The target is secondary thiamine-phosphate synthase enzyme.

Target sequence: MREFEINTPAEGFIDITDLVAAAVEAAAVQQGLCQIFVPHTTAAVTINENADPDVVRDMLAALAEMAPRLPYRHREGNSLAHVKSSLLGCSVTVPIVAGRLWLGRWQGIYFCEFDGPRRRKFVVNIVGA

Starting nanobody (numbered sequentially along the chain): QVQLQESGGGLVQAGDSLRLSCTTSGSTSDIKLFGWFRQAPGEEREFGASIYGDNIASYADSVKGRFTISRDNAKNTVYLQMNSLKAEDTAVYYCAAARLGGLLTLDRTEYWGQGTQVTVSS

Co-folded model of the target and the binder:
Amino acid sequence: MREFEINTPAEGFIDITDLVAAAVEAAAVQQGLCQIFVPHTTAAVTINENADPDVVRDMLAALAEMAPRLPYRHREGNSLAHVKSSLLGCSVTVPIVAGRLWLGRWQGIYFCEFDGPRRRKFVVNIVGA
Amino acid sequence: QVQLQESGGGLVQAGDSLRLSCTTSGSTSDIKLFGWFRQAPGEEREFGASIYGDNIASYADSVKGRFTISRDNAKNTVYLQMNSLKAEDTAVYYCAAARLGGLLTLDRTEYWGQGTQVTVSS
């Protein structure tokens, strides 16, 4: 298990693909699974296109519309960030094949911040087959 | 070629704080991974902390919570803020850099500084 600290913006997606790929290569696991886990309730991790930055821009705009404004009871006032966190999820798993992340041509791994700026954590777990 | 120059070492008392600096120069545009290793007398160099870009950090368990790595791109400087220092933190601290990967290890480090002595008296 490898733990990372990340300083995040107020809201946004941070491309962590290269860092995760390097961690997989260093682990020297030829076949297996790589899990990325975000131990936070107002942040998330997701896999989506990292070639066109407009994809992330569109996703952030759409998520803002999908999280309804309701008379939420949570005293911290950040219920929308909790909703967005649950919509995307707190983990992704990528196969390891031939010592590398088996990602499609367009796929990147994003750390997603919905209630920043903050100092956050994520972990990379690598399990051999 | 990349050059790394450490500064800020010295003699302090247990419980004190100290900030190390590492000024980077040369062809650094493809270098995204910087960090600090330390070497106590009679020991091998061991990983202390690393920073990828300017916002993603990793720490050895022995320094987690006490040390903070940061980078100021405008000044081409990497910092190590060391708080709550202990006698076992006594070591030569080396700035390190690499082009490869998101992990800084002894065998993947491409550039080293000359080192700066940190001595923590009890």

Every structure and binding effect described here is a computational prediction, not a measurement.

## Design 1: A57K

The binder's A57, in CDR2, shares a backbone hydrogen bond with target E5. With lysine there, the design scores below the starting baseline. The bond survives and lysine adds no steady contact, so the contacts leave the loss unexplained.

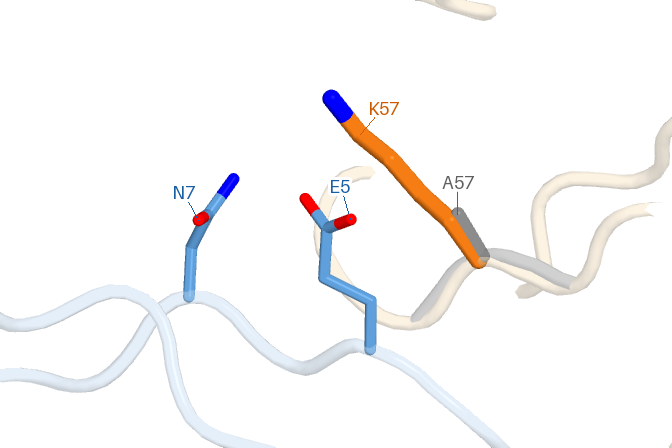
A57K near target E5 and N7, with the old side chain gray, the new one orange and target residues blue. Throughout, dashed lines are the polar contacts of just the one model drawn; the description keeps to bonds found in a majority of the models.

## Design 2: I56R+G101I

I56 nestles among target F4, I6, L19 and F122, while G101 in CDR3 grazes target A22. The predicted loss is large, and the complex cannot be modelled reliably. A charge in that hydrophobic cluster is the likely problem, though G101I may contribute.

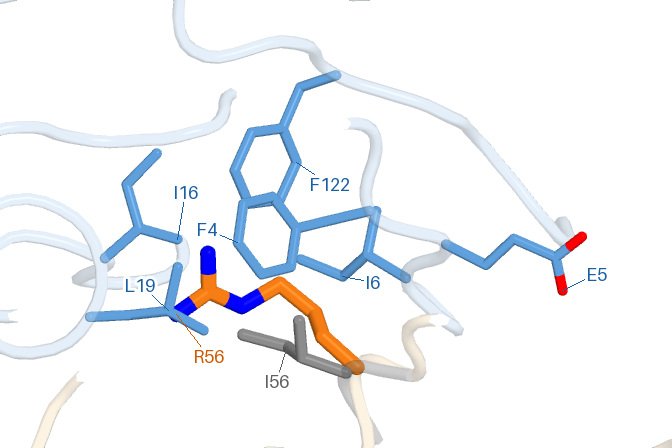
I56R overlaid on the baseline pose, among target F4, I6, L19 and F122.

## Design 3: Y52L+Y59E

These CDR2 tyrosines rest against the target, Y52 on L19 and Y59 on E5. The design scores far below the baseline. No dependable binding geometry emerges; either ring may supply surface that its replacement cannot.

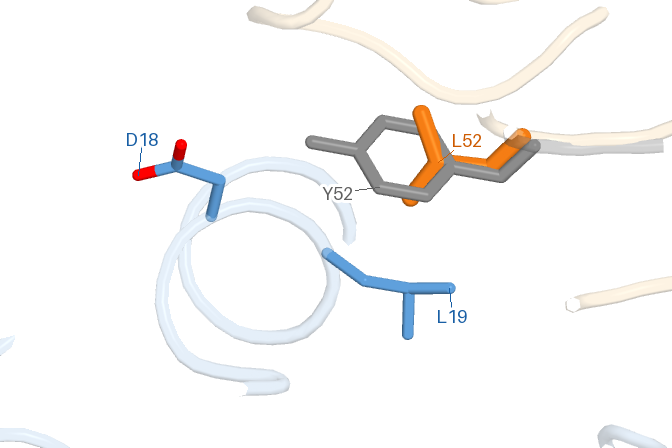
Y52L beside target D18 and L19.

## Design 4: F34V+A57M

F34 in CDR1 has no steady target contact, and A57 has its backbone bond to target E5. Together the mutations bring a predicted gain and become the baseline. M57 keeps the bond and lays its side chain against E5, while V34 stays off the target. Binder R108 gains a salt bridge to target E25, and binder L103 leaves target A26. Methionine's added surface plausibly helps, but its effect cannot be separated from F34V's.

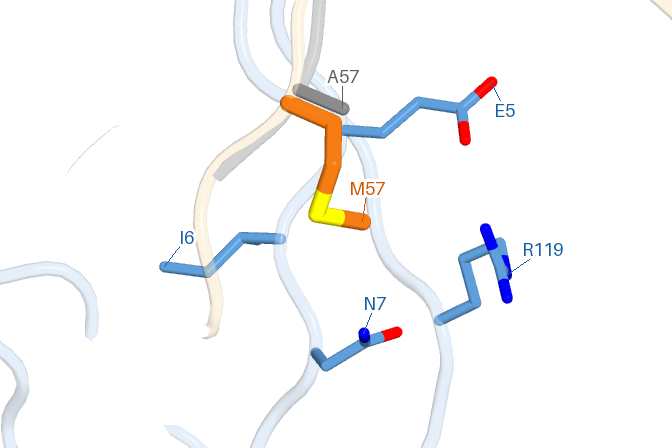
A57M with target E5, I6, N7 and R119.

## Design 5: G102K

G102 in CDR3 only skims target F4, D18, L19 and A22. Lysine scores above the baseline and is carried forward. K102 itself just brushes target A22 and E25, but its neighbours shift: L100 meets target D18, L103 trades target F4 for A26, and R108 hydrogen-bonds to the backbone of target E25. The benefit may come from reseating the loop along this helix.

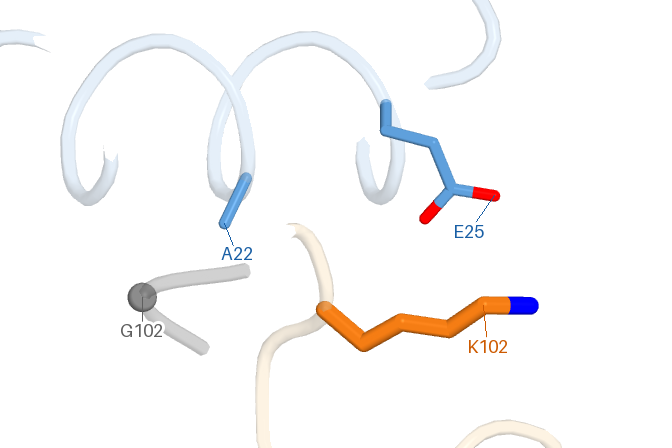
G102K near target A22 and E25, with the previous binder overlaid on the new pose.

## Design 6: N55G

N55 in CDR2 lies against target N7, and their backbones share a hydrogen bond. Glycine causes a large predicted loss. The bond remains and binder M57 reaches target R119, but the packing against N7 disappears. The asparagine side chain probably helps seat this part of the loop.

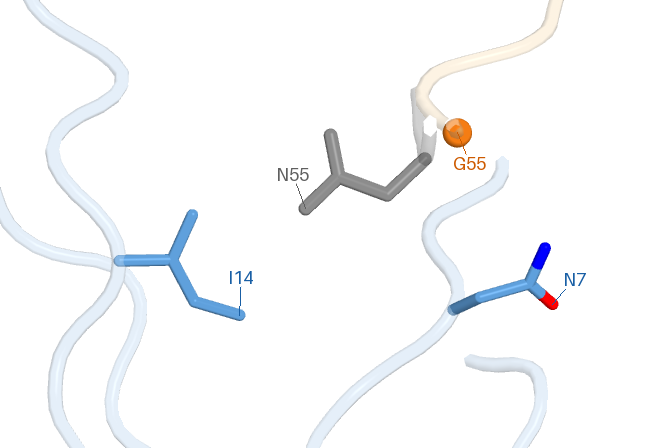
N55G beside target N7 and I14.

## Design 7: Y52R

Arginine replaces the ring resting on target L19, and the design falls far below the baseline. R52 still reaches L19, but binder I56 loses target F122, binder L100 loses target D18, and binder R108 loses its bond to the target backbone. Tyrosine's shape may help position both loops.

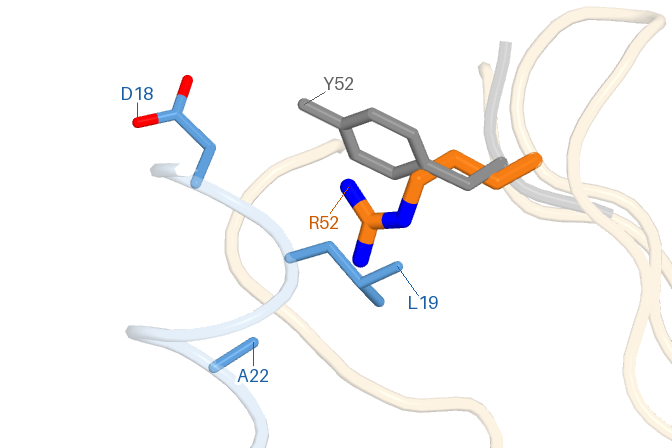
Y52R with target D18, L19 and A22.

## Design 8: N55I+R108I

N55 engages target N7; R108 lies across target E25 and A26, holding E25 by a salt bridge and a hydrogen bond. A large predicted loss follows. I55 keeps only the backbone bond, I108 has no steady contact, and the binder's L100 and L103 lose some packing. Removing the charge pair probably hurts, though N55I could too.

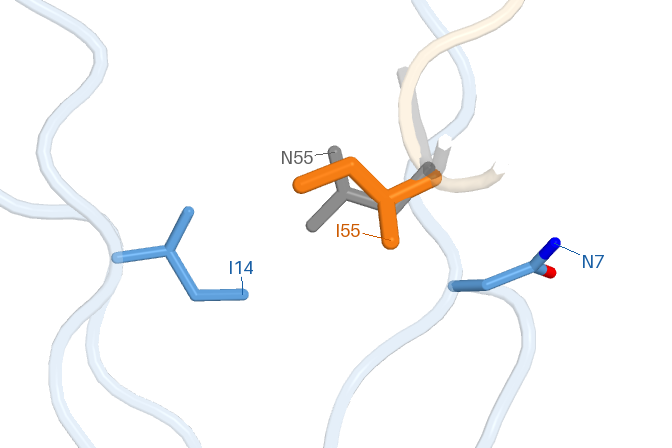
N55I beside target N7 and I14.

## Design 9: G101V

G101 lightly touches target A22 and E25. Valine scores below the baseline. It merely grazes A22, and binder R108 loses its bond to the E25 backbone. A branched residue may restrict a loop shape that glycine allows.

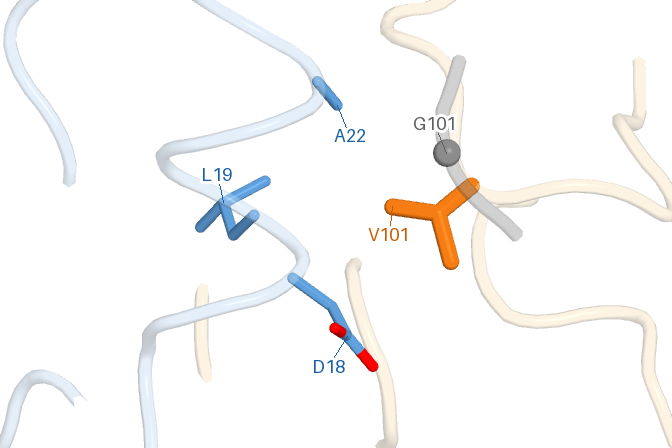
G101V near target D18, L19 and A22.

## Design 10: S58Y+G101T

S58 sits against target F4, and G101 skims target A22 and E25. The result is a predicted loss. Y58 covers target R2, E3 and F4 and hydrogen-bonds to R2, but T101 has no steady contact. CDR3 rearranges: K102 and L103 find new partners, while L100 loses target D18, L103 loses target A26 and R108 loses its hydrogen bond. That disturbance may outweigh whatever tyrosine adds.

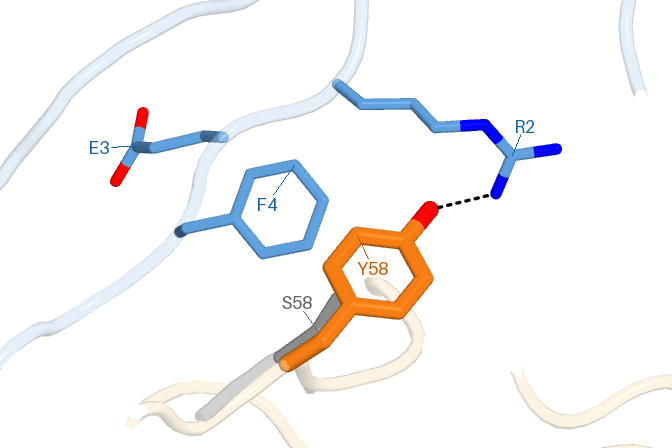
S58Y against target R2, E3 and F4.

## Design 11: N55G+S58I

N55 contacts target N7, and S58 contacts target F4. This pair lands far below the baseline, with no trustworthy placement on the target. N55G alone is already costly, so little can be inferred about isoleucine.

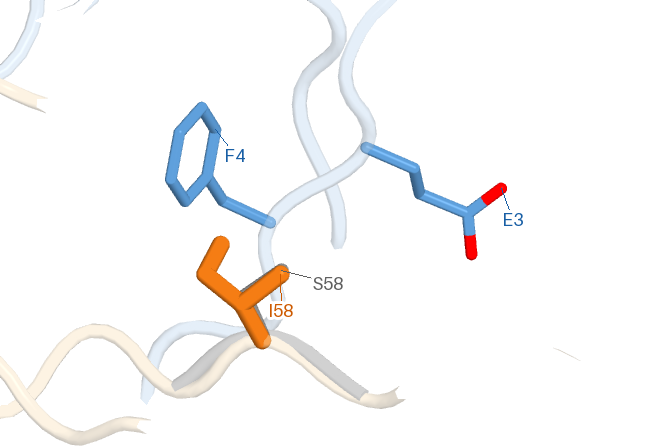
S58I overlaid on the baseline pose, near target E3 and F4.

## Design 12: D54Y+S58Y

D54 makes no lasting target contact, whereas S58 touches target F4. The design scores about level with the baseline and is not kept. Y54 finds no partner, and Y58 again spans target R2, E3 and F4. Either the wider contact adds little or D54Y offsets it.

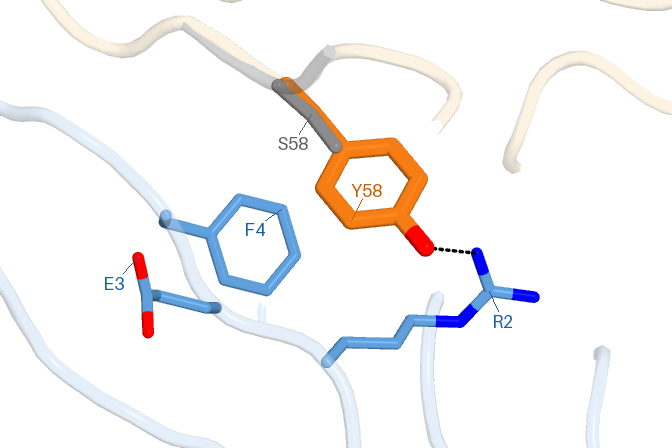
S58Y alongside target R2, E3 and F4.

## Design 13: Y52K

Y52 leans on target L19. With lysine, the predicted loss is large. K52 scarcely reaches target D18 and L19, and CDR3 loses contacts with target D18, E25 and A26. Leucine, arginine and lysine have all fared poorly here (leucine alongside another mutation), suggesting a preference for the ring.

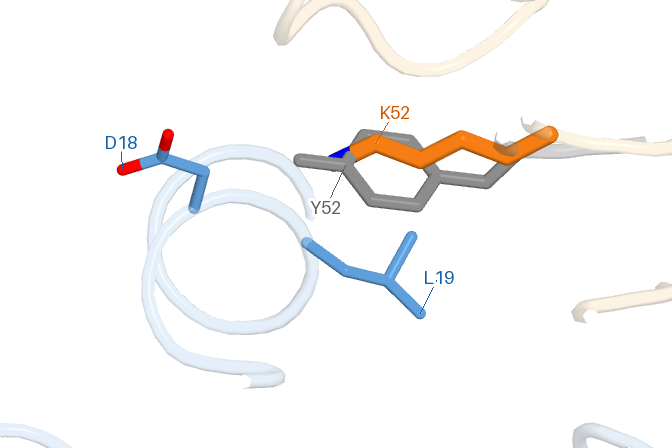
Y52K beside target D18 and L19.

## Design 14: N55G+L100K

N55 lies against target N7, and L100 against target D18. The design scores far below the baseline. K100 keeps its contact and adds a salt bridge to D18, but G55 retains only the backbone bond, and binder R108 loosens its hold on target E25 and A26. Any benefit from the new charge pair is probably swamped by N55G.

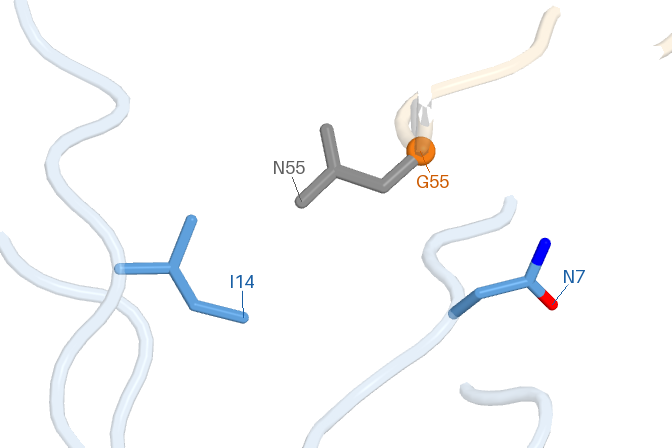
N55G with target N7 and I14.

## Design 15: M57G+L103H

M57 both bonds to and rests on target E5, while L103 fits among target R2, A22, A23 and A26. Replacing both gives a large predicted loss and no reliable model of the complex. Glycine may slacken the backbone pairing, and histidine may be too polar for the alanine patch; either could be responsible.

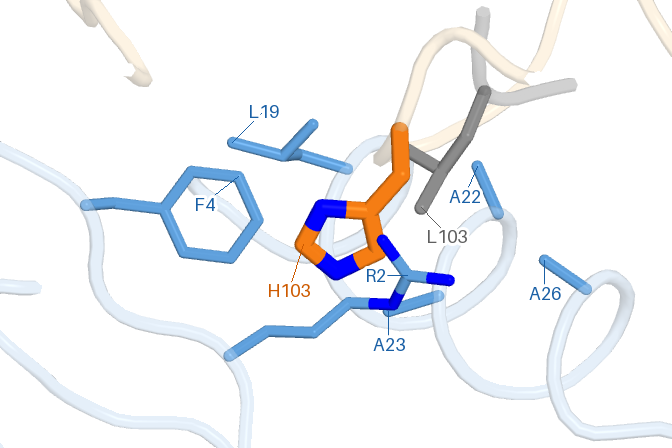
L103H overlaid on the baseline pose, among target R2, A22, A23 and A26.

## Design 16: L33A+S58Y

L33 in CDR1 has no steady target contact, and S58 meets target F4. This design scores above the baseline and replaces it. Y58 spreads over target R2, E3 and F4, while A33 stays clear. Target D18 exchanges binder L100 for contact with Y52 and a salt bridge to K32. Since the other S58Y designs show no gain, L33A may help by repositioning CDR1, but neither mutation is tested alone.

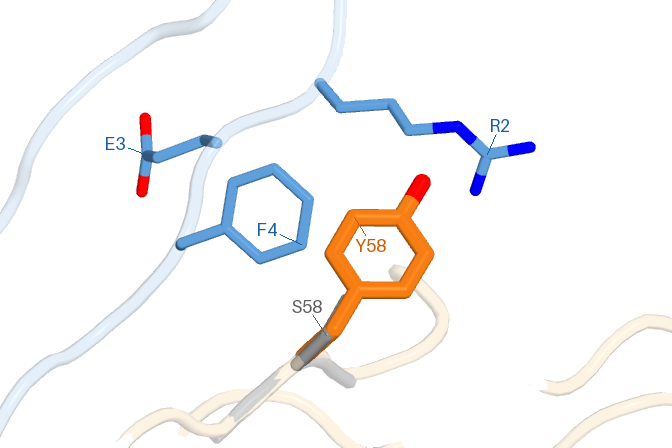
S58Y with target R2, E3 and F4.

## Design 17: N55G+G101V

In this baseline N55 makes just its backbone bond to target N7, and G101 brushes target A22 and E25. The predicted loss is large. G55 loses the bond and only grazes target E5 and I6. V101 meets target D18, which parts from binder K32 and Y52. Each mutation scores poorly alone, so both probably contribute.

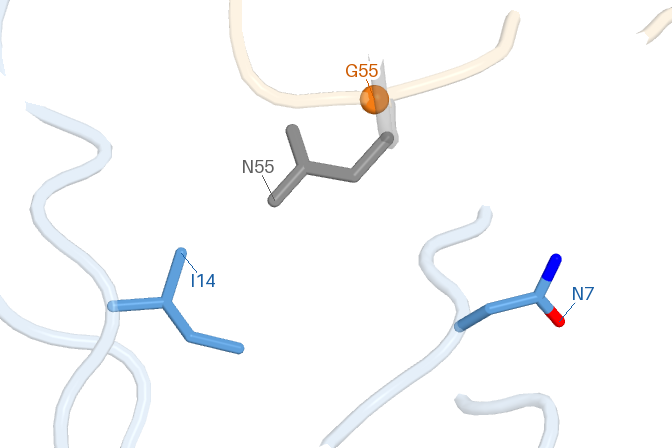
N55G near target N7 and I14.

## What the predictions favor

Design 16 is the best overall. It carries L33A+F34V+A57M+S58Y+G102K and scores far above the start, with a confidently predicted interface.

Final sequence: QVQLQESGGGLVQAGDSLRLSCTTSGSTSDIKAVGWFRQAPGEEREFGASIYGDNIMYYADSVKGRFTISRDNAKNTVYLQMNSLKAEDTAVYYCAAARLGKLLTLDRTEYWGQGTQVTVSS

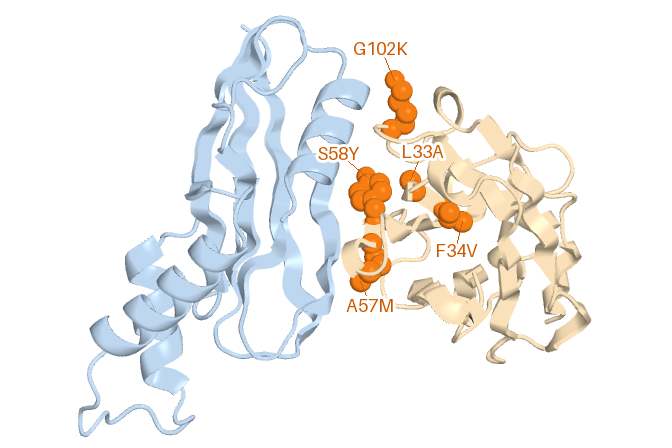
The final complex, with the target pale blue, the binder pale orange and side chains that differ from the start as orange spheres.

The predictions favor a binder whose CDR2 pairs with the target's N-terminal strand, through backbone bonds from positions 55 and 57 to target N7 and E5. Side chains still matter there: every replacement of N55 accompanies a large predicted loss, and the best design has methionine at 57, where lysine scores below alanine. Keep a hydrophobic I56 for the cluster of target F4, I6, L19 and F122, and tyrosines at 52 and 59 for target L19 and E5. Tyrosine at 58 widens the interface, though it brings a predicted gain only alongside L33A.

Along the target helix, the favored CDR3 has glycine at 101, lysine at 102, a nonpolar L103 for the alanine patch and arginine at 108. Positive binder residues meet the target's acids: K102 and R108 pair with E25, K32 with D18, and framework K64 with E3. The smaller residues at 33 and 34 may help indirectly.

The predictions argue against positive charge at 52 and probably 56, branched residues at 101, and adding contacts at the expense of how either loop sits on the target.